# Mutating a minibinder against a MaoC-like domain-containing protein

The target is a MaoC-like domain-containing protein from Phaeodactylibacter.

Target sequence: MPKVTLNSTHEFTKTFHAEDVALFAGLSQDDNPIHLDEAYAKDTVFKARVVHGVLLLSMFSKIFGTIYPGQGGIYMSQSAEFLRPAYIGDELTAKATLTSFEDKKKQGVFSCQAFNSRGKLLLNGEAKILFPKAFEV

Starting binder sequence: SVSPGREAVDYLDDAYDALAAGDERRARRIVEDGLADFQRRRAAGELPEEYLDLIDIVKEALRNLRAFLIRFPEELRQQ

Every structure and effect described here comes from computational prediction, not from measurement.

## Glu50→Asp

What happens when the binder's Glu50 becomes aspartate?

Predicted affinity is essentially unchanged. Both acids form a salt bridge from this loop position to the target's Lys42, so the shorter side chain appears to reach well enough. The starting design remains the parent, the best design so far, on which each mutant is built and against which it is compared.

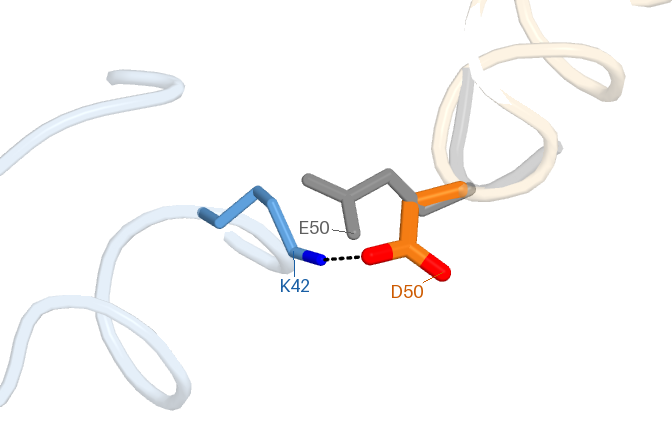
Glu50→Asp beside the target's Lys42, with the old side chain gray, the new one orange and target residues blue. Only one of the repeated predictions is pictured each time, with dashes for its possible hydrogen bonds; the description keeps to bonds found in a majority of the models.

## Arg77→Leu

How does leucine do in place of Arg77, in the binder's fourth helix?

The modelled interaction gets weaker. Arginine forms a salt bridge with the target's Glu81 and rests against Leu83. Leucine keeps the Leu83 contact and adds Phe82, but it has no charge to offer Glu81, and the extra nonpolar contact apparently does not compensate. The parent keeps Arg77.

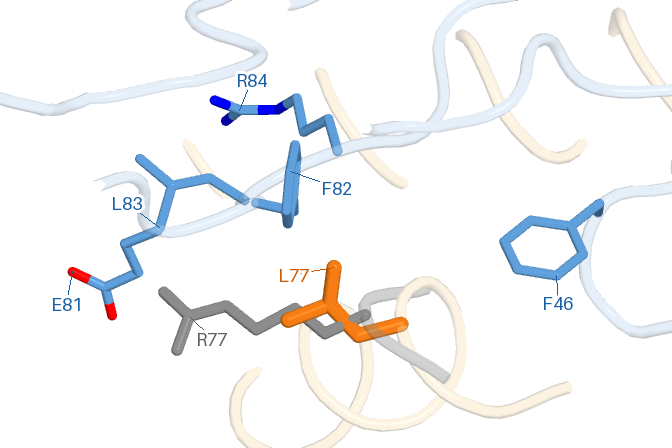
Arg77→Leu with the target's Phe46, Glu81, Phe82, Leu83 and Arg84.

## Arg77→Tyr

What about tyrosine at the same position?

This mutation is predicted to destabilize the complex. Tyrosine lies against the target's Phe82, Leu83 and Arg84 and hydrogen-bonds to the backbone of Leu83 and Arg84. However, the Glu81 salt bridge is gone, and the binder's Leu76 loses touch with the target's Pro85. Those losses may outweigh the new contacts, and the mutant is dropped.

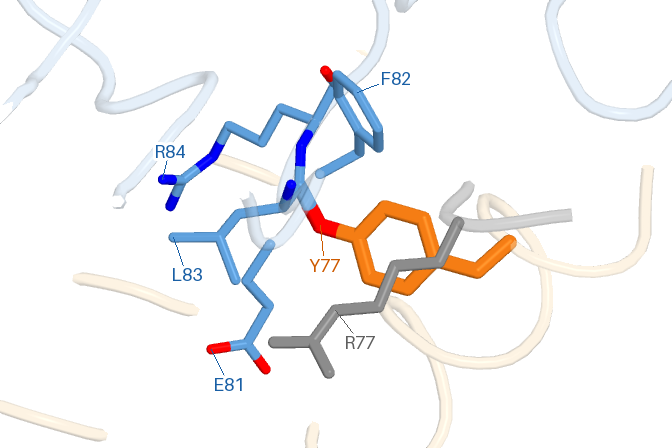
Arg77→Tyr with the target's Glu81, Phe82, Leu83 and Arg84.

## Arg6→Lys + Glu75→Ser + Arg77→Ser

What follows from lysine in the first helix and two serines in the fourth?

Predicted affinity decreases. Lys6 still meets the target's Tyr87 but gives up arginine's contact with Ala48. Neither small serine holds on to the target, whereas Glu75 touches Val45 and Arg77 engages Glu81 and Leu83. The binder's Glu50 also loses its salt bridge to Lys42. The cost cannot be assigned to any one mutation, and none is kept.

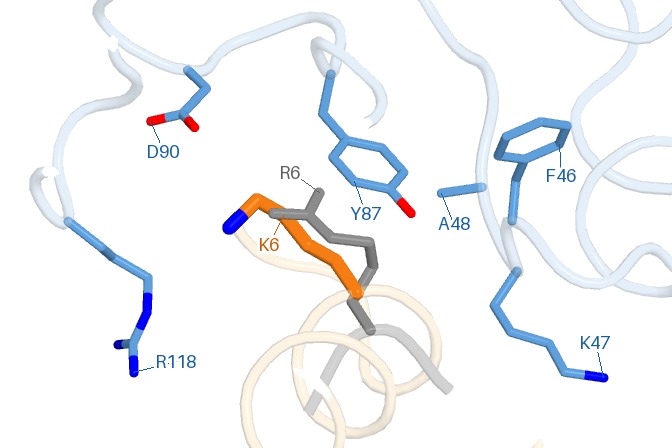
Arg6→Lys with the target's Phe46, Lys47, Ala48, Tyr87, Asp90 and Arg118.

## Asp13→Lys + Glu75→Trp + Arg77→Phe

How does the binder respond to a charge reversal and two aromatic side chains?

The modelled interaction gets much weaker, and the mutant has no reliable placement on the target. In the parent, first-helix Asp13 sits against the target's Arg84 and Lys120, forming a salt bridge with Arg84. A lysine there would plausibly be repelled. Tryptophan also adds bulk near Val45, and phenylalanine cannot pair with Glu81, so the cause is not isolated. The parent stands.

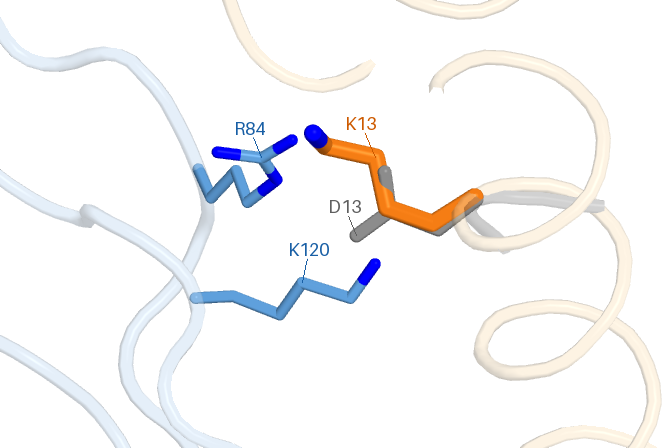
Asp13→Lys, overlaid on the parent's pose, with the target's Arg84 and Lys120.

## Asp14→Lys + Glu50→Met + Arg77→Lys

What is the effect of lysines at 14 and 77 with methionine at 50?

Predicted affinity decreases sharply, and the binding position becomes uncertain. The parent's Asp14, in the first helix, forms salt bridges with the target's Arg118 and Lys120, so lysine would bring like charges together. Methionine removes the charge that pairs with Lys42, while Lys77 at least stays positive. The lost acids are likely suspects, though untested separately here. The mutant is set aside.

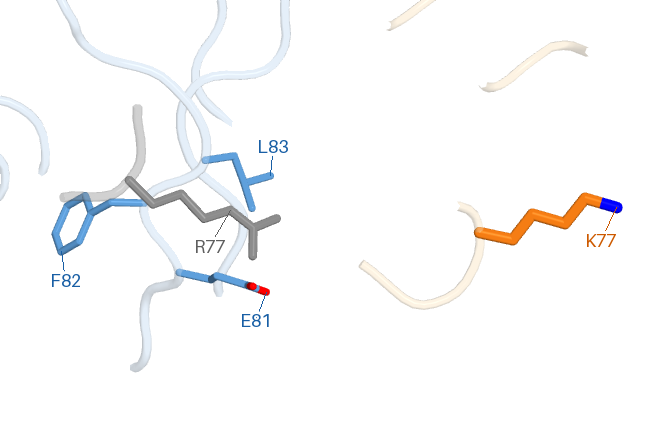
Arg77→Lys, superimposed on the parent's pose, with the target's Glu81, Phe82 and Leu83.

## Asp10→Tyr + Glu50→Asp + Ile57→Leu

How does tyrosine at 10 fare alongside two conservative mutations?

The modelled interaction gets stronger. In the first helix, Tyr10 gives up aspartate's salt bridge to the target's Arg118 but still lies against that residue and now reaches Tyr87. Asp50 keeps the bridge to Lys42, and position 57, in the third helix, only grazes Lys47 before and after. The binder's Asp13 loses its contact with Lys120.

An aromatic ring suits both a neighboring ring and arginine's flat charged group, making Tyr10 a plausible source of the gain, although it is not tested alone. This mutant becomes the parent, with all three mutations carried forward.

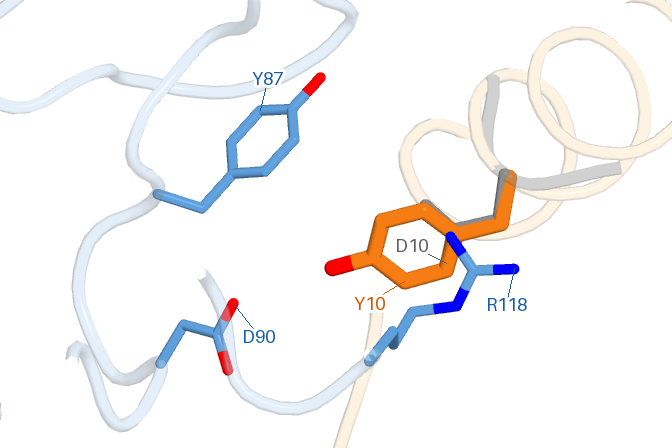
Asp10→Tyr with the target's Tyr87, Asp90 and Arg118.

## Tyr10→Leu + Arg26→Glu + Arg66→Pro

What comes of leucine at 10, a charge reversal at 26 and proline at 66?

Together they are predicted to destabilize the complex greatly. Leu10 keeps tyrosine's contact with the target's Arg118 but not with Tyr87. Positions 26 and 66, in the binder's second and fourth helices, have no lasting contact with the target in either design. Proline tends to break helices, so damage to the fold could matter as much as the missing ring. The parent is retained.

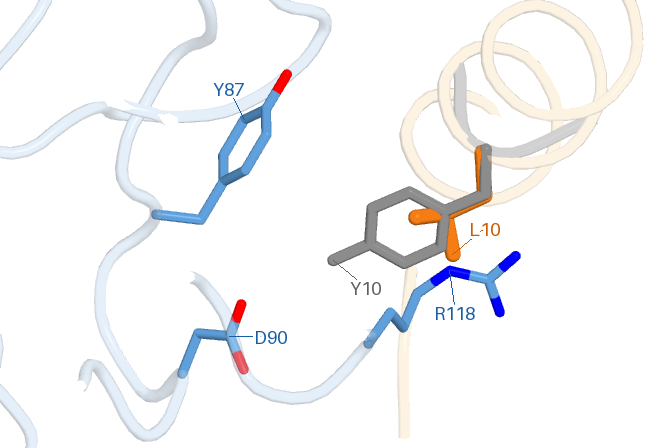
Tyr10→Leu with the target's Tyr87, Asp90 and Arg118.

## Arg6→His

What does histidine do in place of the binder's Arg6?

Predicted affinity decreases steeply. In the current parent, arginine lies along the target's Ala48 and Tyr87 and hydrogen-bonds to the backbone of Ile88. Histidine retains only Tyr87, probably because it is too short for the rest. Elsewhere, the binder's Val9 gains contact with Tyr87, and Tyr10 touches and hydrogen-bonds to the target's Asp90, but these do not make up the loss. Arg6 stays.

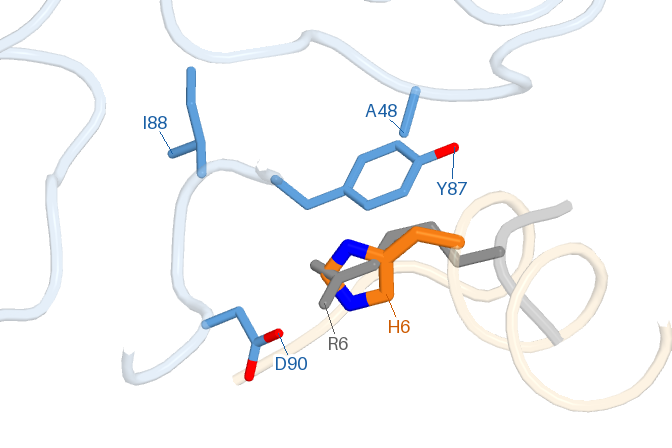
Arg6→His with the target's Ala48, Tyr87, Ile88 and Asp90.

## Arg6→Gln

And if position 6 takes glutamine?

The modelled interaction gets weaker, though less severely than with histidine. Flexible glutamine preserves the contacts with the target's Ala48 and Tyr87, yet misses the hydrogen bond to the Ile88 backbone. This suggests that arginine's long reach and charged, hydrogen-donating tip add something beyond packing. The parent is unchanged.

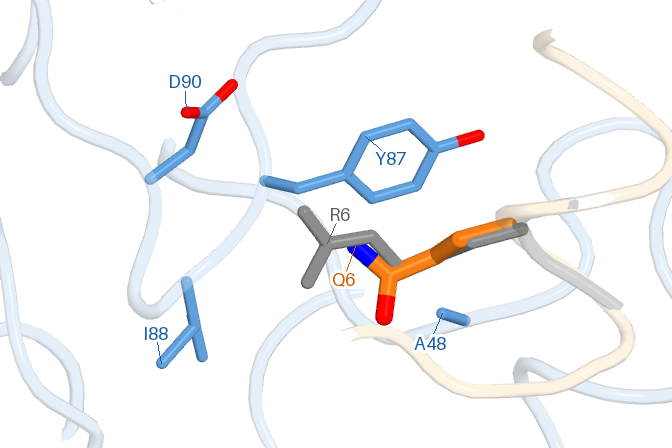
Arg6→Gln with the target's Ala48, Tyr87, Ile88 and Asp90.

## Tyr10→Thr + Leu76→Ile + Arg77→Leu

How do threonine at 10 and branched nonpolar residues at 76 and 77 affect the complex?

They are predicted to destabilize it considerably. Thr10 touches the target's Arg118 but loses Tyr87, as leucine does. In the fourth helix, Ile76 keeps leucine's contacts with Val45, Phe46 and Pro85, and Leu77 rests on Leu83, as arginine does in this parent. Losing the ring is the clearest change, but Arg77→Leu is unfavorable alone in the starting design and may contribute. None is carried forward.

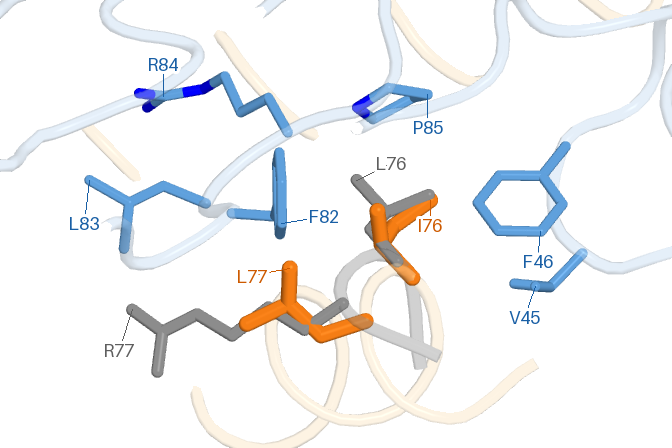
Leu76→Ile + Arg77→Leu with the target's Val45, Phe46, Phe82, Leu83, Arg84 and Pro85.

## Asp13→Lys + Asp14→Ser + Asp50→Ala

What happens when three of the binder's aspartates are replaced at once?

Predicted affinity decreases drastically, and no dependable pose emerges. In the parent, Asp13 pairs with the target's Arg84, Asp14 with Arg118 and Lys120, and Asp50 with Lys42. Serine and alanine cannot form salt bridges, and lysine carries the same charge as Arg84. The combined loss of charge matching probably explains the result, and the aspartates stay.

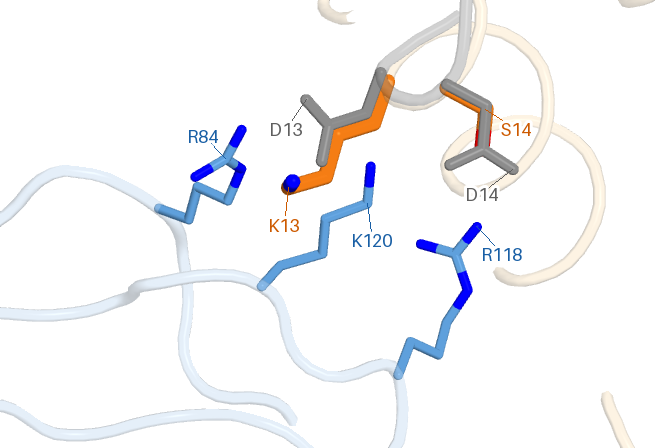
Asp13→Lys + Asp14→Ser, placed on the parent's pose, with the target's Arg84, Arg118 and Lys120.

## Ser3→Trp + Asp13→Gln + Glu75→Ile

What is the result of tryptophan at 3, glutamine at 13 and isoleucine at 75?

The modelled interaction gets far weaker, with no trustworthy arrangement of the two proteins. The parent's Ser3, in a loop, only brushes the target's Lys47, and Glu75 only skims Val45 and Phe46. Neutral glutamine cannot replace Asp13's salt bridge to Arg84. Every mutant lacking Asp13 so far loses its pose, which points to that acid, but each carries other mutations too. This one is also dropped.

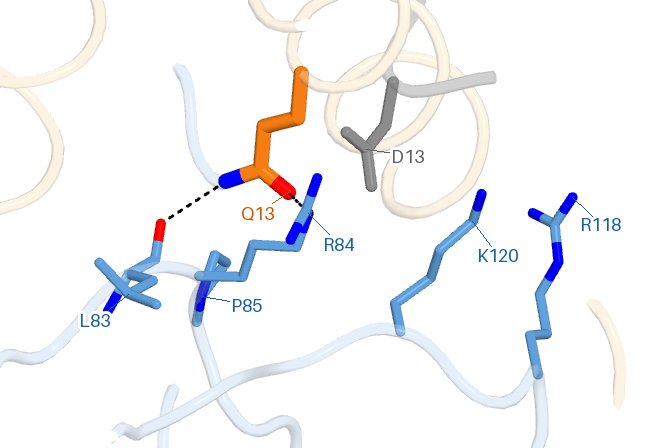
Asp13→Gln with the target's Leu83, Arg84, Pro85, Arg118 and Lys120.

## Asp14→Tyr

How does tyrosine do in place of the binder's Asp14?

Predicted affinity decreases by a large margin. Tyrosine lies against the target's Arg118 and Lys120 and hydrogen-bonds to Arg118, but aspartate's salt bridges to both are lost. As a single mutation, it suggests that this spot needs negative charge, even though the same swap is accommodated one helical turn away at position 10. Asp14 remains.

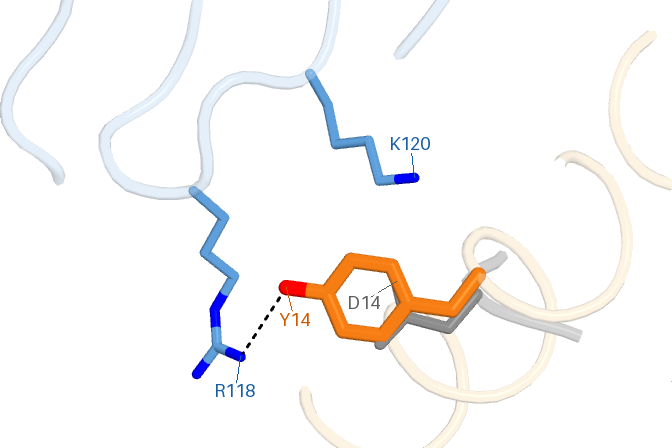
Asp14→Tyr with the target's Arg118 and Lys120.

## Arg6→Trp

What does tryptophan at the binder's position 6 do?

It is predicted to destabilize the complex severely, leaving the pose unresolved. There are no reliable new contacts to interpret, but a broad, rigid ring may be unable to follow arginine's path along the target's Ala48 and Tyr87 to the Ile88 backbone. The parent again keeps arginine.

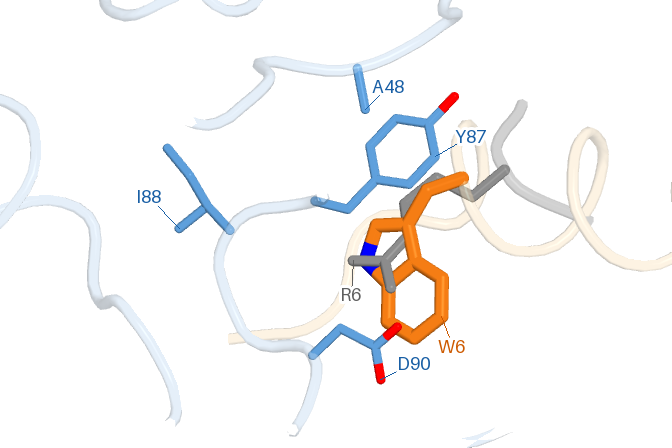
Arg6→Trp with the target's Ala48, Tyr87, Ile88 and Asp90.

## Glu75→Asp

What is the effect of shortening the binder's Glu75 to aspartate?

The modelled interaction stays about as strong. Glutamate makes only glancing contact with the target's Val45 and Phe46, while aspartate settles against Val45. Neither forms a salt bridge, so the acid's length seems to matter little here. Glu75 is left in place.

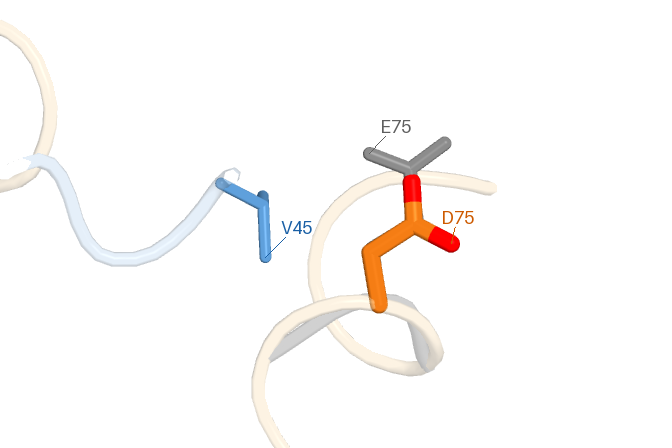
Glu75→Asp with the target's Val45.

## Pro73→Met

How does methionine do in place of Pro73, in the binder's fourth helix?

Predicted affinity increases greatly. Proline has no persistent contact with the target, whereas methionine lies against Arg84. The binder's Phe72 also gains contact with the target's Val45, and Asp13 recovers its contact with Lys120. A long, flexible nonpolar side chain suits arginine's hydrocarbon stem, and removing proline may also let the helix sit better. The mutation is kept.

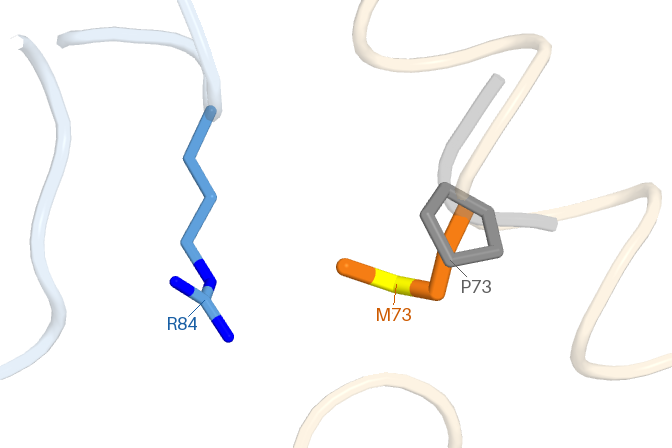
Pro73→Met with the target's Arg84.

## What this target wants from a binder

The best design carries Asp10→Tyr + Glu50→Asp + Ile57→Leu + Pro73→Met. Its modelled interaction is much stronger than that of the starting design, and its interface is predicted with confidence.

Final binder sequence: SVSPGREAVYYLDDAYDALAAGDERRARRIVEDGLADFQRRRAAGELPEDYLDLIDLVKEALRNLRAFLIRFMEELRQQ

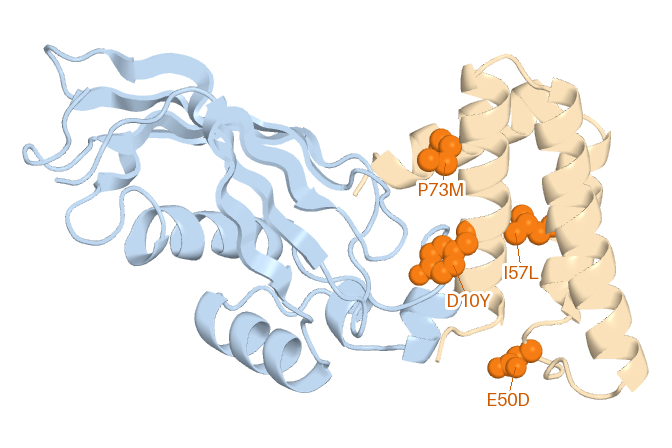
The whole final complex, with the target pale blue, the binder pale orange and side chains that differ from the start as orange spheres.

On the binder's first helix, the predictions favor acids at 13, 14 and 17, facing the target's Arg84, Arg118 and Lys120. The evidence is most direct for Asp14, while Asp17 is never mutated. They also favor arginine at 6, reaching the target's Ile88 backbone, and probably an aromatic ring at 10, against Tyr87 and Arg118. At loop position 50, either acid pairs with the target's Lys42.

On the fourth helix, the predictions favor methionine over proline at 73, and arginine at 77 near the target's Glu81 and Leu83. The binder's Phe72 and Leu76 supply nonpolar contact with the target's Val45, with Leu76 also covering Phe46 and Pro85. Position 75 accepts either acid.

The predictions argue against neutralizing or reversing the charges at 13 and 14, replacing Arg6, or trading Arg77 for leucine or tyrosine. Against this target, added packing often fails to repay a lost salt bridge.